# A nanobody against a bacterial DUF4258 protein

The target was a bacterial DUF4258 domain-containing protein, possibly a single domain of a longer chain.

Target sequence: MKSGMSREQVRSILRNPDLSTVAVLPKSPFFGPQESLVHFLKPGTSFEEWQYTDGGTIYLVWFCGAKEEPRESWRVVTKFSYPKGVVF

Starting nanobody (VHH): QVQLQESGGGLVQAGGSLRLSCKASGITVSENWMTWYRQAPGKERELVALITLLGRTPTVDSVKGRFTISRDNVQNTVYLEMNNLKPEDTAVYYCNARDVREDKDYWGQGTQVTVSS

Predicted complex (target, then binder):
């Protein structure tokens, strides 16, 4: 499992996310920025996604932890950004 | 050491076509996000095409389907096929690789594309 920033660390650097979603990584094939997670997570793994929009760019931060960990302890897996003009 | 080398730029008349290449070493193009950006003088760098980790090519509104990205996993090379070129496509074109495991971006040195009217 890749360790990274805590939720609190991300909030202090950025801000509260504009959107927060908990989702499950689907089986391939699928289509979207969440493809960034395929090297880190198995299909069926839960993750939390924070979304920010700034200056026409969408920023995504993904959190995950061990199965037994409370969500509050999850840490950044990776991040991705793309301009709004990219349609998945 | 990761290196990206763009080639294939040049001067072309409006309505013409070019194919750019990005040869990668030290990183595998089939395992990472590969992206083409462009930057015209006085403008911010702009994404114009990307190919996802799973090999998909999302639509990029700014080029309205005129640009096609592809990759050759054997040659470890990414291509940008540009069709129906317009003077506003004049820019330096950069290849980018996003290594999601190391949380790093790698950039080539760029290749100039000039579209005359």
């Amino acid at each position: 499992m890749k360790s990274g920033m805590s939720r609190e660390q991300v909030r202090s650097i950025l801000r509260n996310p504009d959107l927060s979603t908990v989702a499950v990584l689907p089986k391939s094939p699928f289509f979207g920025p969440q493809e960034s997670l395929v090297h880190f997570l198995k299909p069926g793994t839960s993750f939390e996604e924070w979304q920010y929009t700034d200056g026409g760019t969408i920023y995504l931060v993904w959190f995950c932890g061990a199965k037994e960990e409370p969500r509050e302890s999850w840490r950044v897996v990776t991040k991705f950004s793309y301009p709004k003009g990219v349609v998945f | 050491q990761v290196q990206l080398q763009e080639s294939g730029g040049g001067l072309v008349q409006a309505g013409g076509s070019l194919r750019l290449s990005c040869k990668a070493s030290g990183i595998t193009v089939s395992e990472n996000w590969m992206t083409w950006y462009r930057q015209a003088p006085g403008k911010e760098r702009e994404l114009v095409a990307l190919i996802t980790l799973l090999g998909r090519t999302p639509t990029v509104d700014s080029v309205k389907g005129r640009f096609t990205i592809s990759r050759d996993n054997v040659q470890n090379t990414v291509y940008l096929e540009m069709n129906n070129l317009k003077p506003e496509d004049t820019a330096v074109y950069y290849c980018n690789a996003r290594d999601v495991r190391e949380d790093k971006d790698y950039w080539g040195q760029g290749t100039q594309v000039t579209v005359s009217s």

Numbering is sequential along each chain and follows no antibody scheme. The site on the target comprised a loop at S28–G32, a helical stretch from P33 to F40, and a strand running from T78 into the tail at G85–F88. The starting nanobody set CDR2 against the loop, helix and tail, with framework residues also meeting the tail, while CDR1 and CDR3 reached the helix and strand.

All structures and outcomes here were computed, and none was confirmed by experiment. Each mutant was made from, and compared with, the best design so far, called the parent.

## CDR2 and the target's loop, helix and tail

Computed against the parent, L50Y was unfavorable for binding. Binder L50 had rested on V86 in the target's tail. The mutant could not be placed reliably, so it is only an inference that tyrosine was too bulky there.

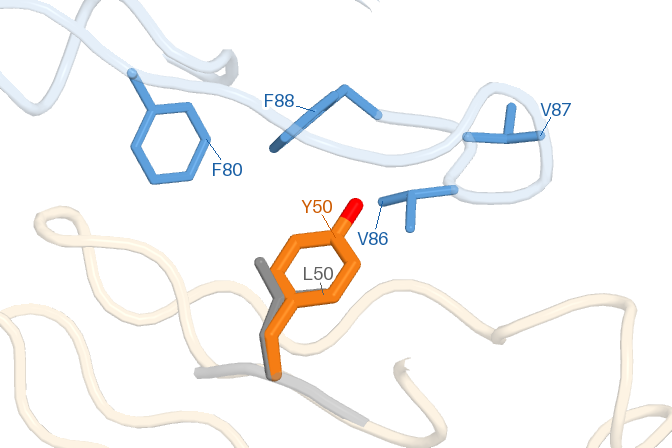
L50Y, laid onto the parent's pose near target F80, V86, V87 and F88, with the old side chain gray, the new one orange and target residues blue. In every panel, a dashed line is a polar contact in that particular model; the text counts only contacts that most of the models share.

The R56G mutant was predicted to bind far more tightly, and it became the parent. Arginine had lain against target F30 and F31, whereas glycine only grazed F31. Meanwhile, binder L53 gained a backbone hydrogen bond to target E35. Removing the side chain may have let CDR2 settle against the helix, perhaps through a backbone conformation that glycine adopts easily.

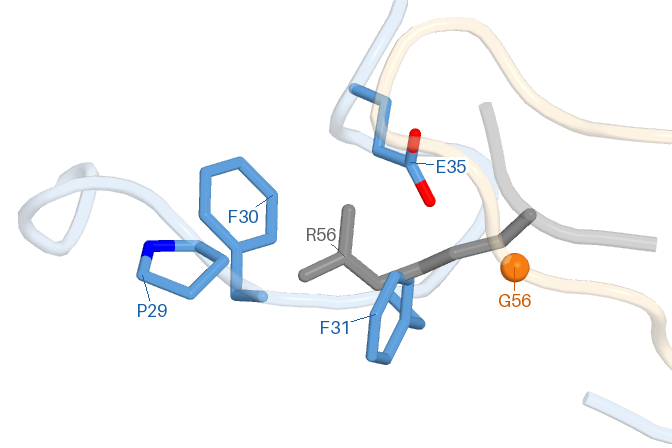
R56G beside target P29, F30, F31 and E35.

With L53G, the modelled interaction was severely undermined. Besides its backbone hydrogen bond, binder L53 had packed against target E35 and H39, and the mutant had no dependable pose. Glycine probably took away useful packing and loosened the loop.

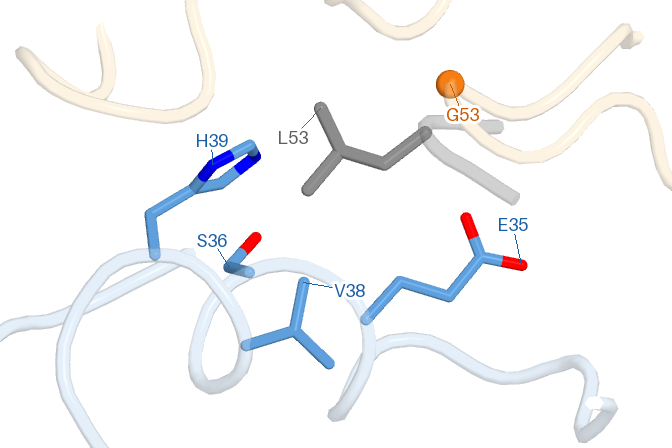
L53G with target E35, S36, V38 and H39.

Against the parent, L50I+L53N came out strongly negative for predicted binding. Binder I50 still met target V86. N53 touched target E35 and hydrogen-bonded to its backbone, but lacked leucine's contact with H39. Elsewhere, binder L47 left target V86, while L54 reached target V38 and R98 bonded to target S81. The polar replacement at 53 was a plausible culprit, although neither mutation was tested alone.

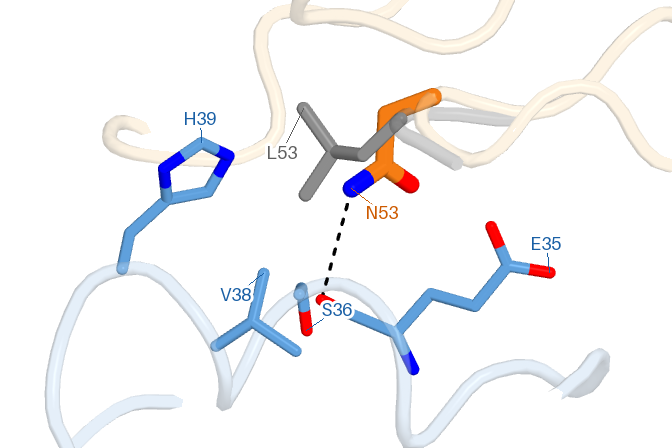
L53N facing target E35, S36, V38 and H39.

The G55R+V100A mutant was expected to bind much less tightly than the parent. Binder G55 had only brushed target F31 and E35, and V100 had been similarly close to target S36, F40 and T78. Such light contacts, with no trustworthy pose for the mutant, did not explain the loss or show which mutation caused it.

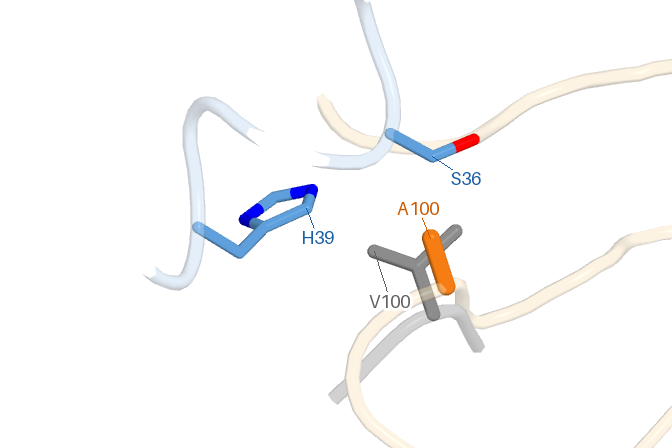
V100A near target S36 and H39.

P58A weakened the predicted interaction. Proline had packed against target V86 and F88, while alanine only skimmed F31, V86 and V87. The main-chain hydrogen bonds from binder T59 to target V87 and from binder D61 to target G85 also disappeared. Because its ring restricts the backbone, proline may have held this segment in register with the tail.

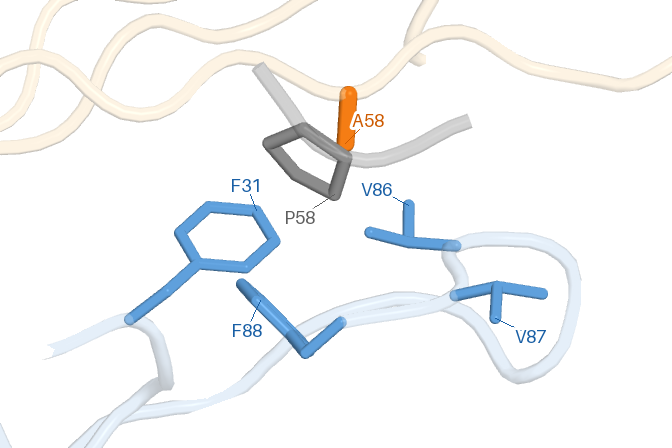
P58A alongside target F31, V86, V87 and F88.

In the computed comparison, L54F+R98K favored binding, and both mutations were carried forward. Binder L54 had contacted target F30, F31 and E35. Phenylalanine spread across S28, P29, F30, E35 and V38 and kept the backbone hydrogen bond to E35.

Binder R98 had packed on target F80 and bonded to the backbone of target K79, close to that residue's like charge, whereas lysine made no consistent contact in this model. Broader aromatic packing, reduced repulsion or both could have accounted for the gain.

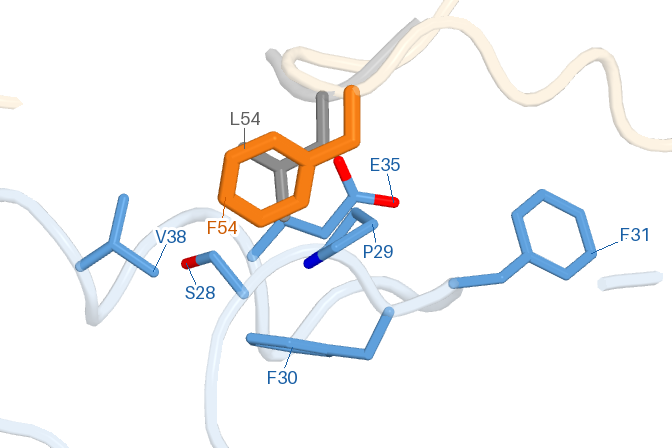
L54F among target S28, P29, F30, F31, E35 and V38.

## Around target E35 and H39

The L53N+R101S mutant was modelled as binding far more weakly than its new parent. Binder N53 added a hydrogen bond to target E35 but again lost H39, which binder S101 still touched. Binder W33 also lost its hydrogen bond to target S36. The added polar contact apparently could not repay these losses, though the two mutations' shares were unresolved.

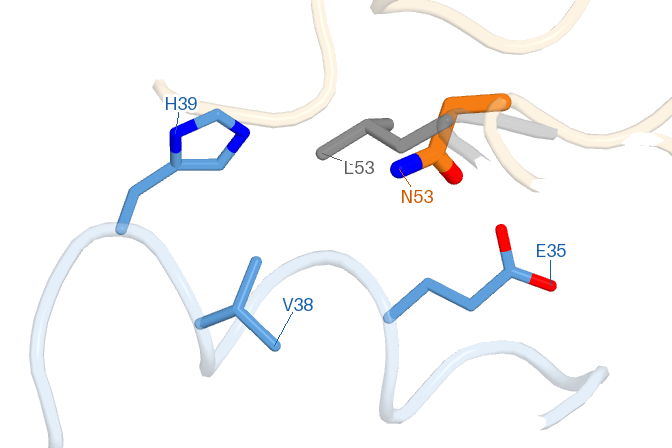
L53N next to target E35, V38 and H39.

L53Y+R101H sharply eroded the computed interaction. Both new rings lay on target H39, and binder Y53 retained the backbone bond to target E35 but no longer packed against it. The bond from binder W33 to target S36 went too, as did the packing of binder T52 and P58 on target F31. One or both rings may have shifted the fit along the helix.

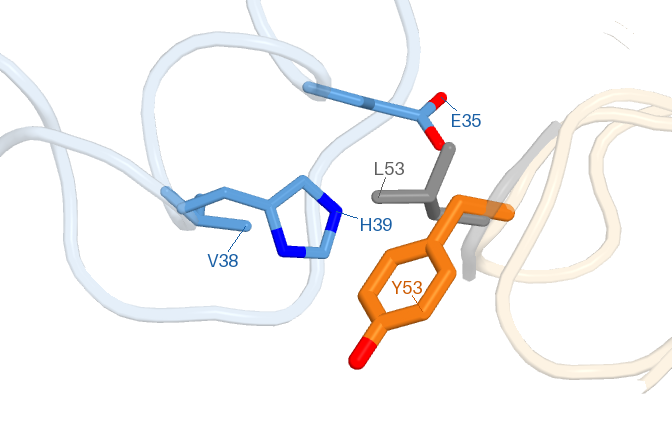
L53Y with target E35, V38 and H39.

Relative to the parent, T52R+L53F was computed to be very detrimental to binding. Binder T52 and L53 had both packed on and hydrogen-bonded to target E35, and the mutant gave no reliable arrangement. Two larger neighboring side chains may have crowded this patch, but neither could be blamed individually.

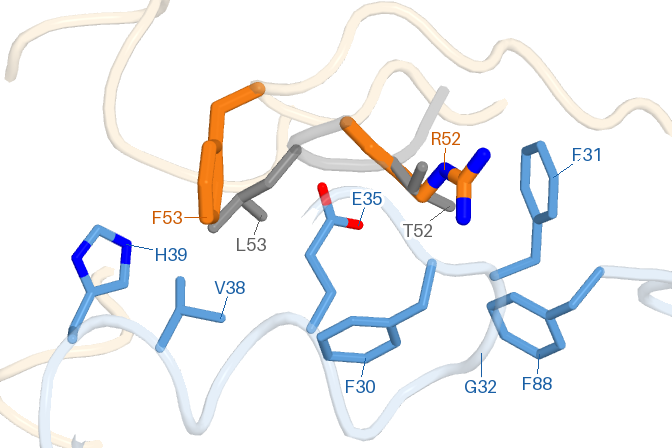
T52R+L53F amid target F30, F31, G32, E35, V38, H39 and F88.

## Around target F31 and the tail

The G56A mutant was predicted to hold the target much less tightly than the parent. Alanine packed on target F31, while binder T52 and P58 lost their contacts with that ring, and packing gained elsewhere did not compensate. Since arginine had also been inferior to glycine, even a methyl group here seemed to disturb the turn or its seating on F31.

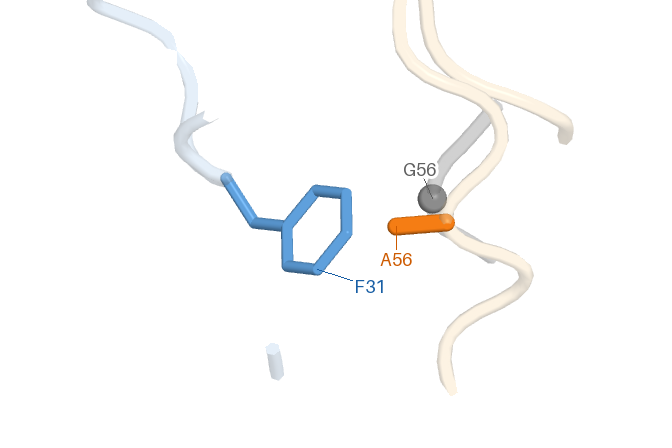
G56A beside target F31.

T52S reinforced the modelled interaction and was kept in the parent. Serine preserved the hydrogen bond to target E35 while giving up threonine's packing on target F31 and E35, and binder W33 gained a contact with target G32. The hydroxyl appeared to be the useful part, with threonine's methyl perhaps hindering a closer fit.

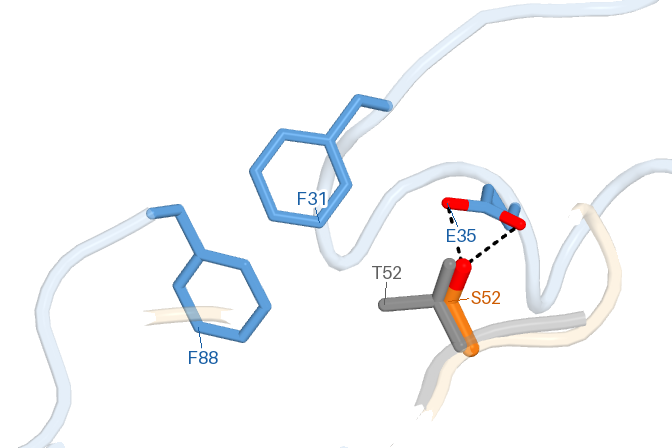
T52S near target F31, E35 and F88.

Set against that parent, S52T+P58V was heavily unfavorable for predicted binding. Threonine recovered its earlier packing, and valine touched target F31, V86 and F88 as proline had. Yet binder T59 and D61 lost their main-chain bonds to the tail, just as with P58A. Hydrophobic contact at 58 therefore seemed insufficient, although undoing T52S probably contributed as well.

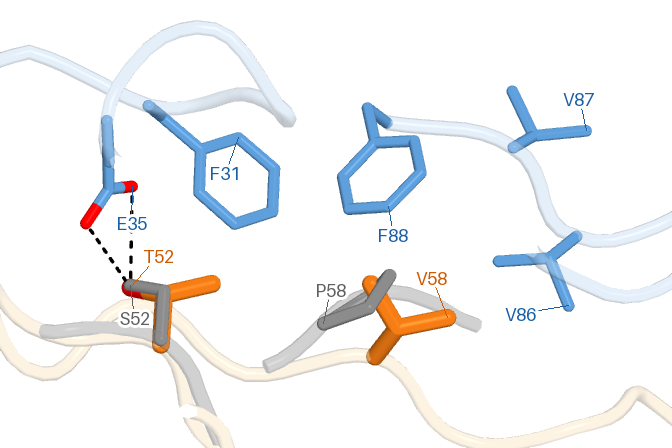
S52T+P58V with target F31, E35, V86, V87 and F88.

## CDR3 and the end of the target helix

The V100L+R101Q mutant was expected to bind about as tightly as the parent and was not adopted. Binder L100 met target S36 and H39 as valine had, and Q101 took over arginine's packing on H39. These contacts apparently tolerated a larger aliphatic group together with the loss of a charge.

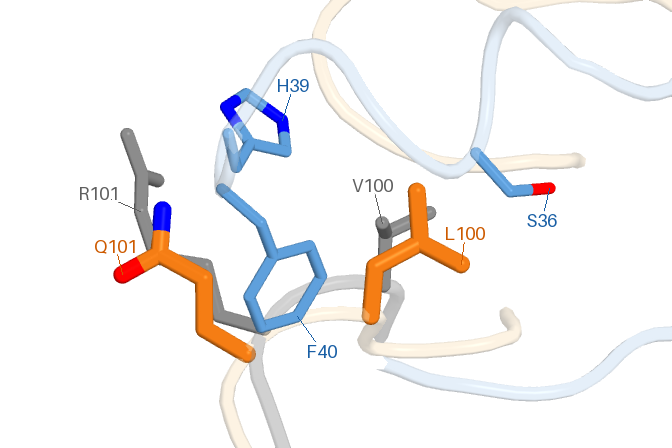
V100L+R101Q beside target S36, H39 and F40.

R101K left the computed interaction essentially undisturbed, so the parent stood. Lysine rested on target H39 as arginine had, suggesting that a long side chain could serve without the guanidinium group.

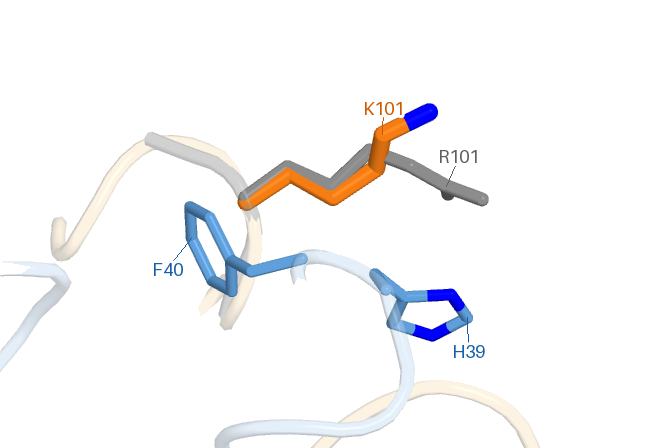
R101K near target H39 and F40.

Compared with the parent, P58K+R101W was computed to be much worse for binding. Binder K58 packed on target V87 and bonded to its backbone, but proline's contacts were gone, along with the main-chain bonds of binder T59 and D61. Binder W101 covered target H39 and F40. The recurring loss along the tail pointed to position 58, without clearing the tryptophan.

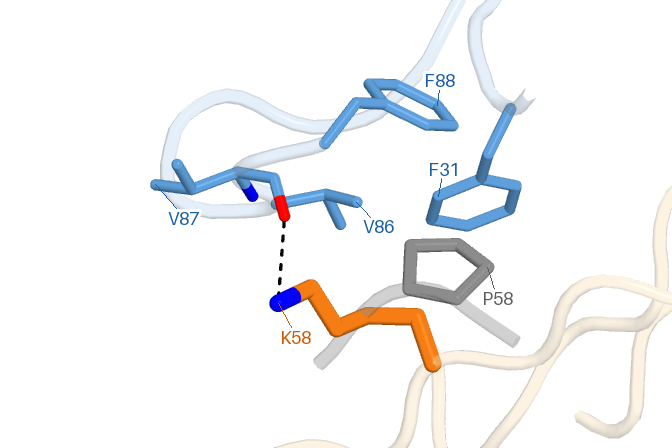
P58K alongside target F31, V86, V87 and F88.

The R101G mutant was predicted to bind less tightly than the parent. Arginine's packing on target H39 vanished, and glycine made only glancing contact with target F40. The missing side chain, or added flexibility in CDR3, probably explained the decline.

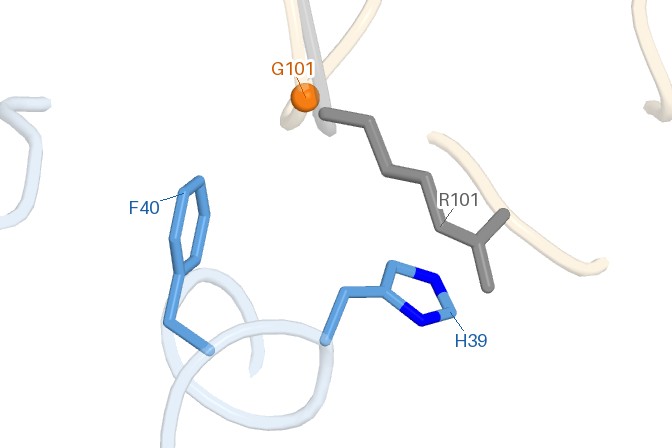
R101G with target H39 and F40.

## The whole interface

The best design carried T52S+L54F+R56G+R98K. It had a confidently modelled interface and was predicted to bind far better than the starting nanobody.

Final sequence: QVQLQESGGGLVQAGGSLRLSCKASGITVSENWMTWYRQAPGKERELVALISLFGGTPTVDSVKGRFTISRDNVQNTVYLEMNNLKPEDTAVYYCNAKDVREDKDYWGQGTQVTVSS

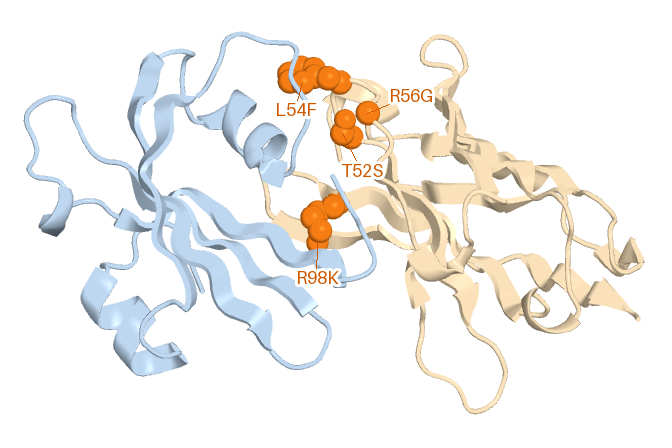
The final complex, with the target pale blue, the binder pale orange and side chains that differ from the start as orange spheres.

The predictions favored a CDR2 fitted closely around target F31 and E35. On the binder, that meant a small hydroxyl side chain at 52, leucine at 53 and glycine at 56, with backbone hydrogen bonds from 53 and 54 to E35. Phenylalanine at 54 bridged the target's loop and helix, though its benefit was seen only together with lysine at 98, which lay on target F80 in the final model.

Along the tail, they favored proline at binder position 58, since every mutant replacing it lost the main-chain bonds to target V87 and G85. Binder W33 on target P33, F80 and F88, binder L47 on target P83 and V86, and the salt bridge from binder D103 to target K79 also featured in the final interface, but were never mutated. CDR3 was more forgiving near target H39, accepting lysine at 101, or glutamine there together with leucine at 100.

The predictions argued against tyrosine at binder position 50, glycine at 53 or 101, and even a small side chain at 56. Polar or aromatic residues at 53 and arginine at 52 or 55 also fared badly, though only ever tested in double mutants. Overall, they favored side chains that preserved the backbone's fit to the helix and tail over those that merely added contacts.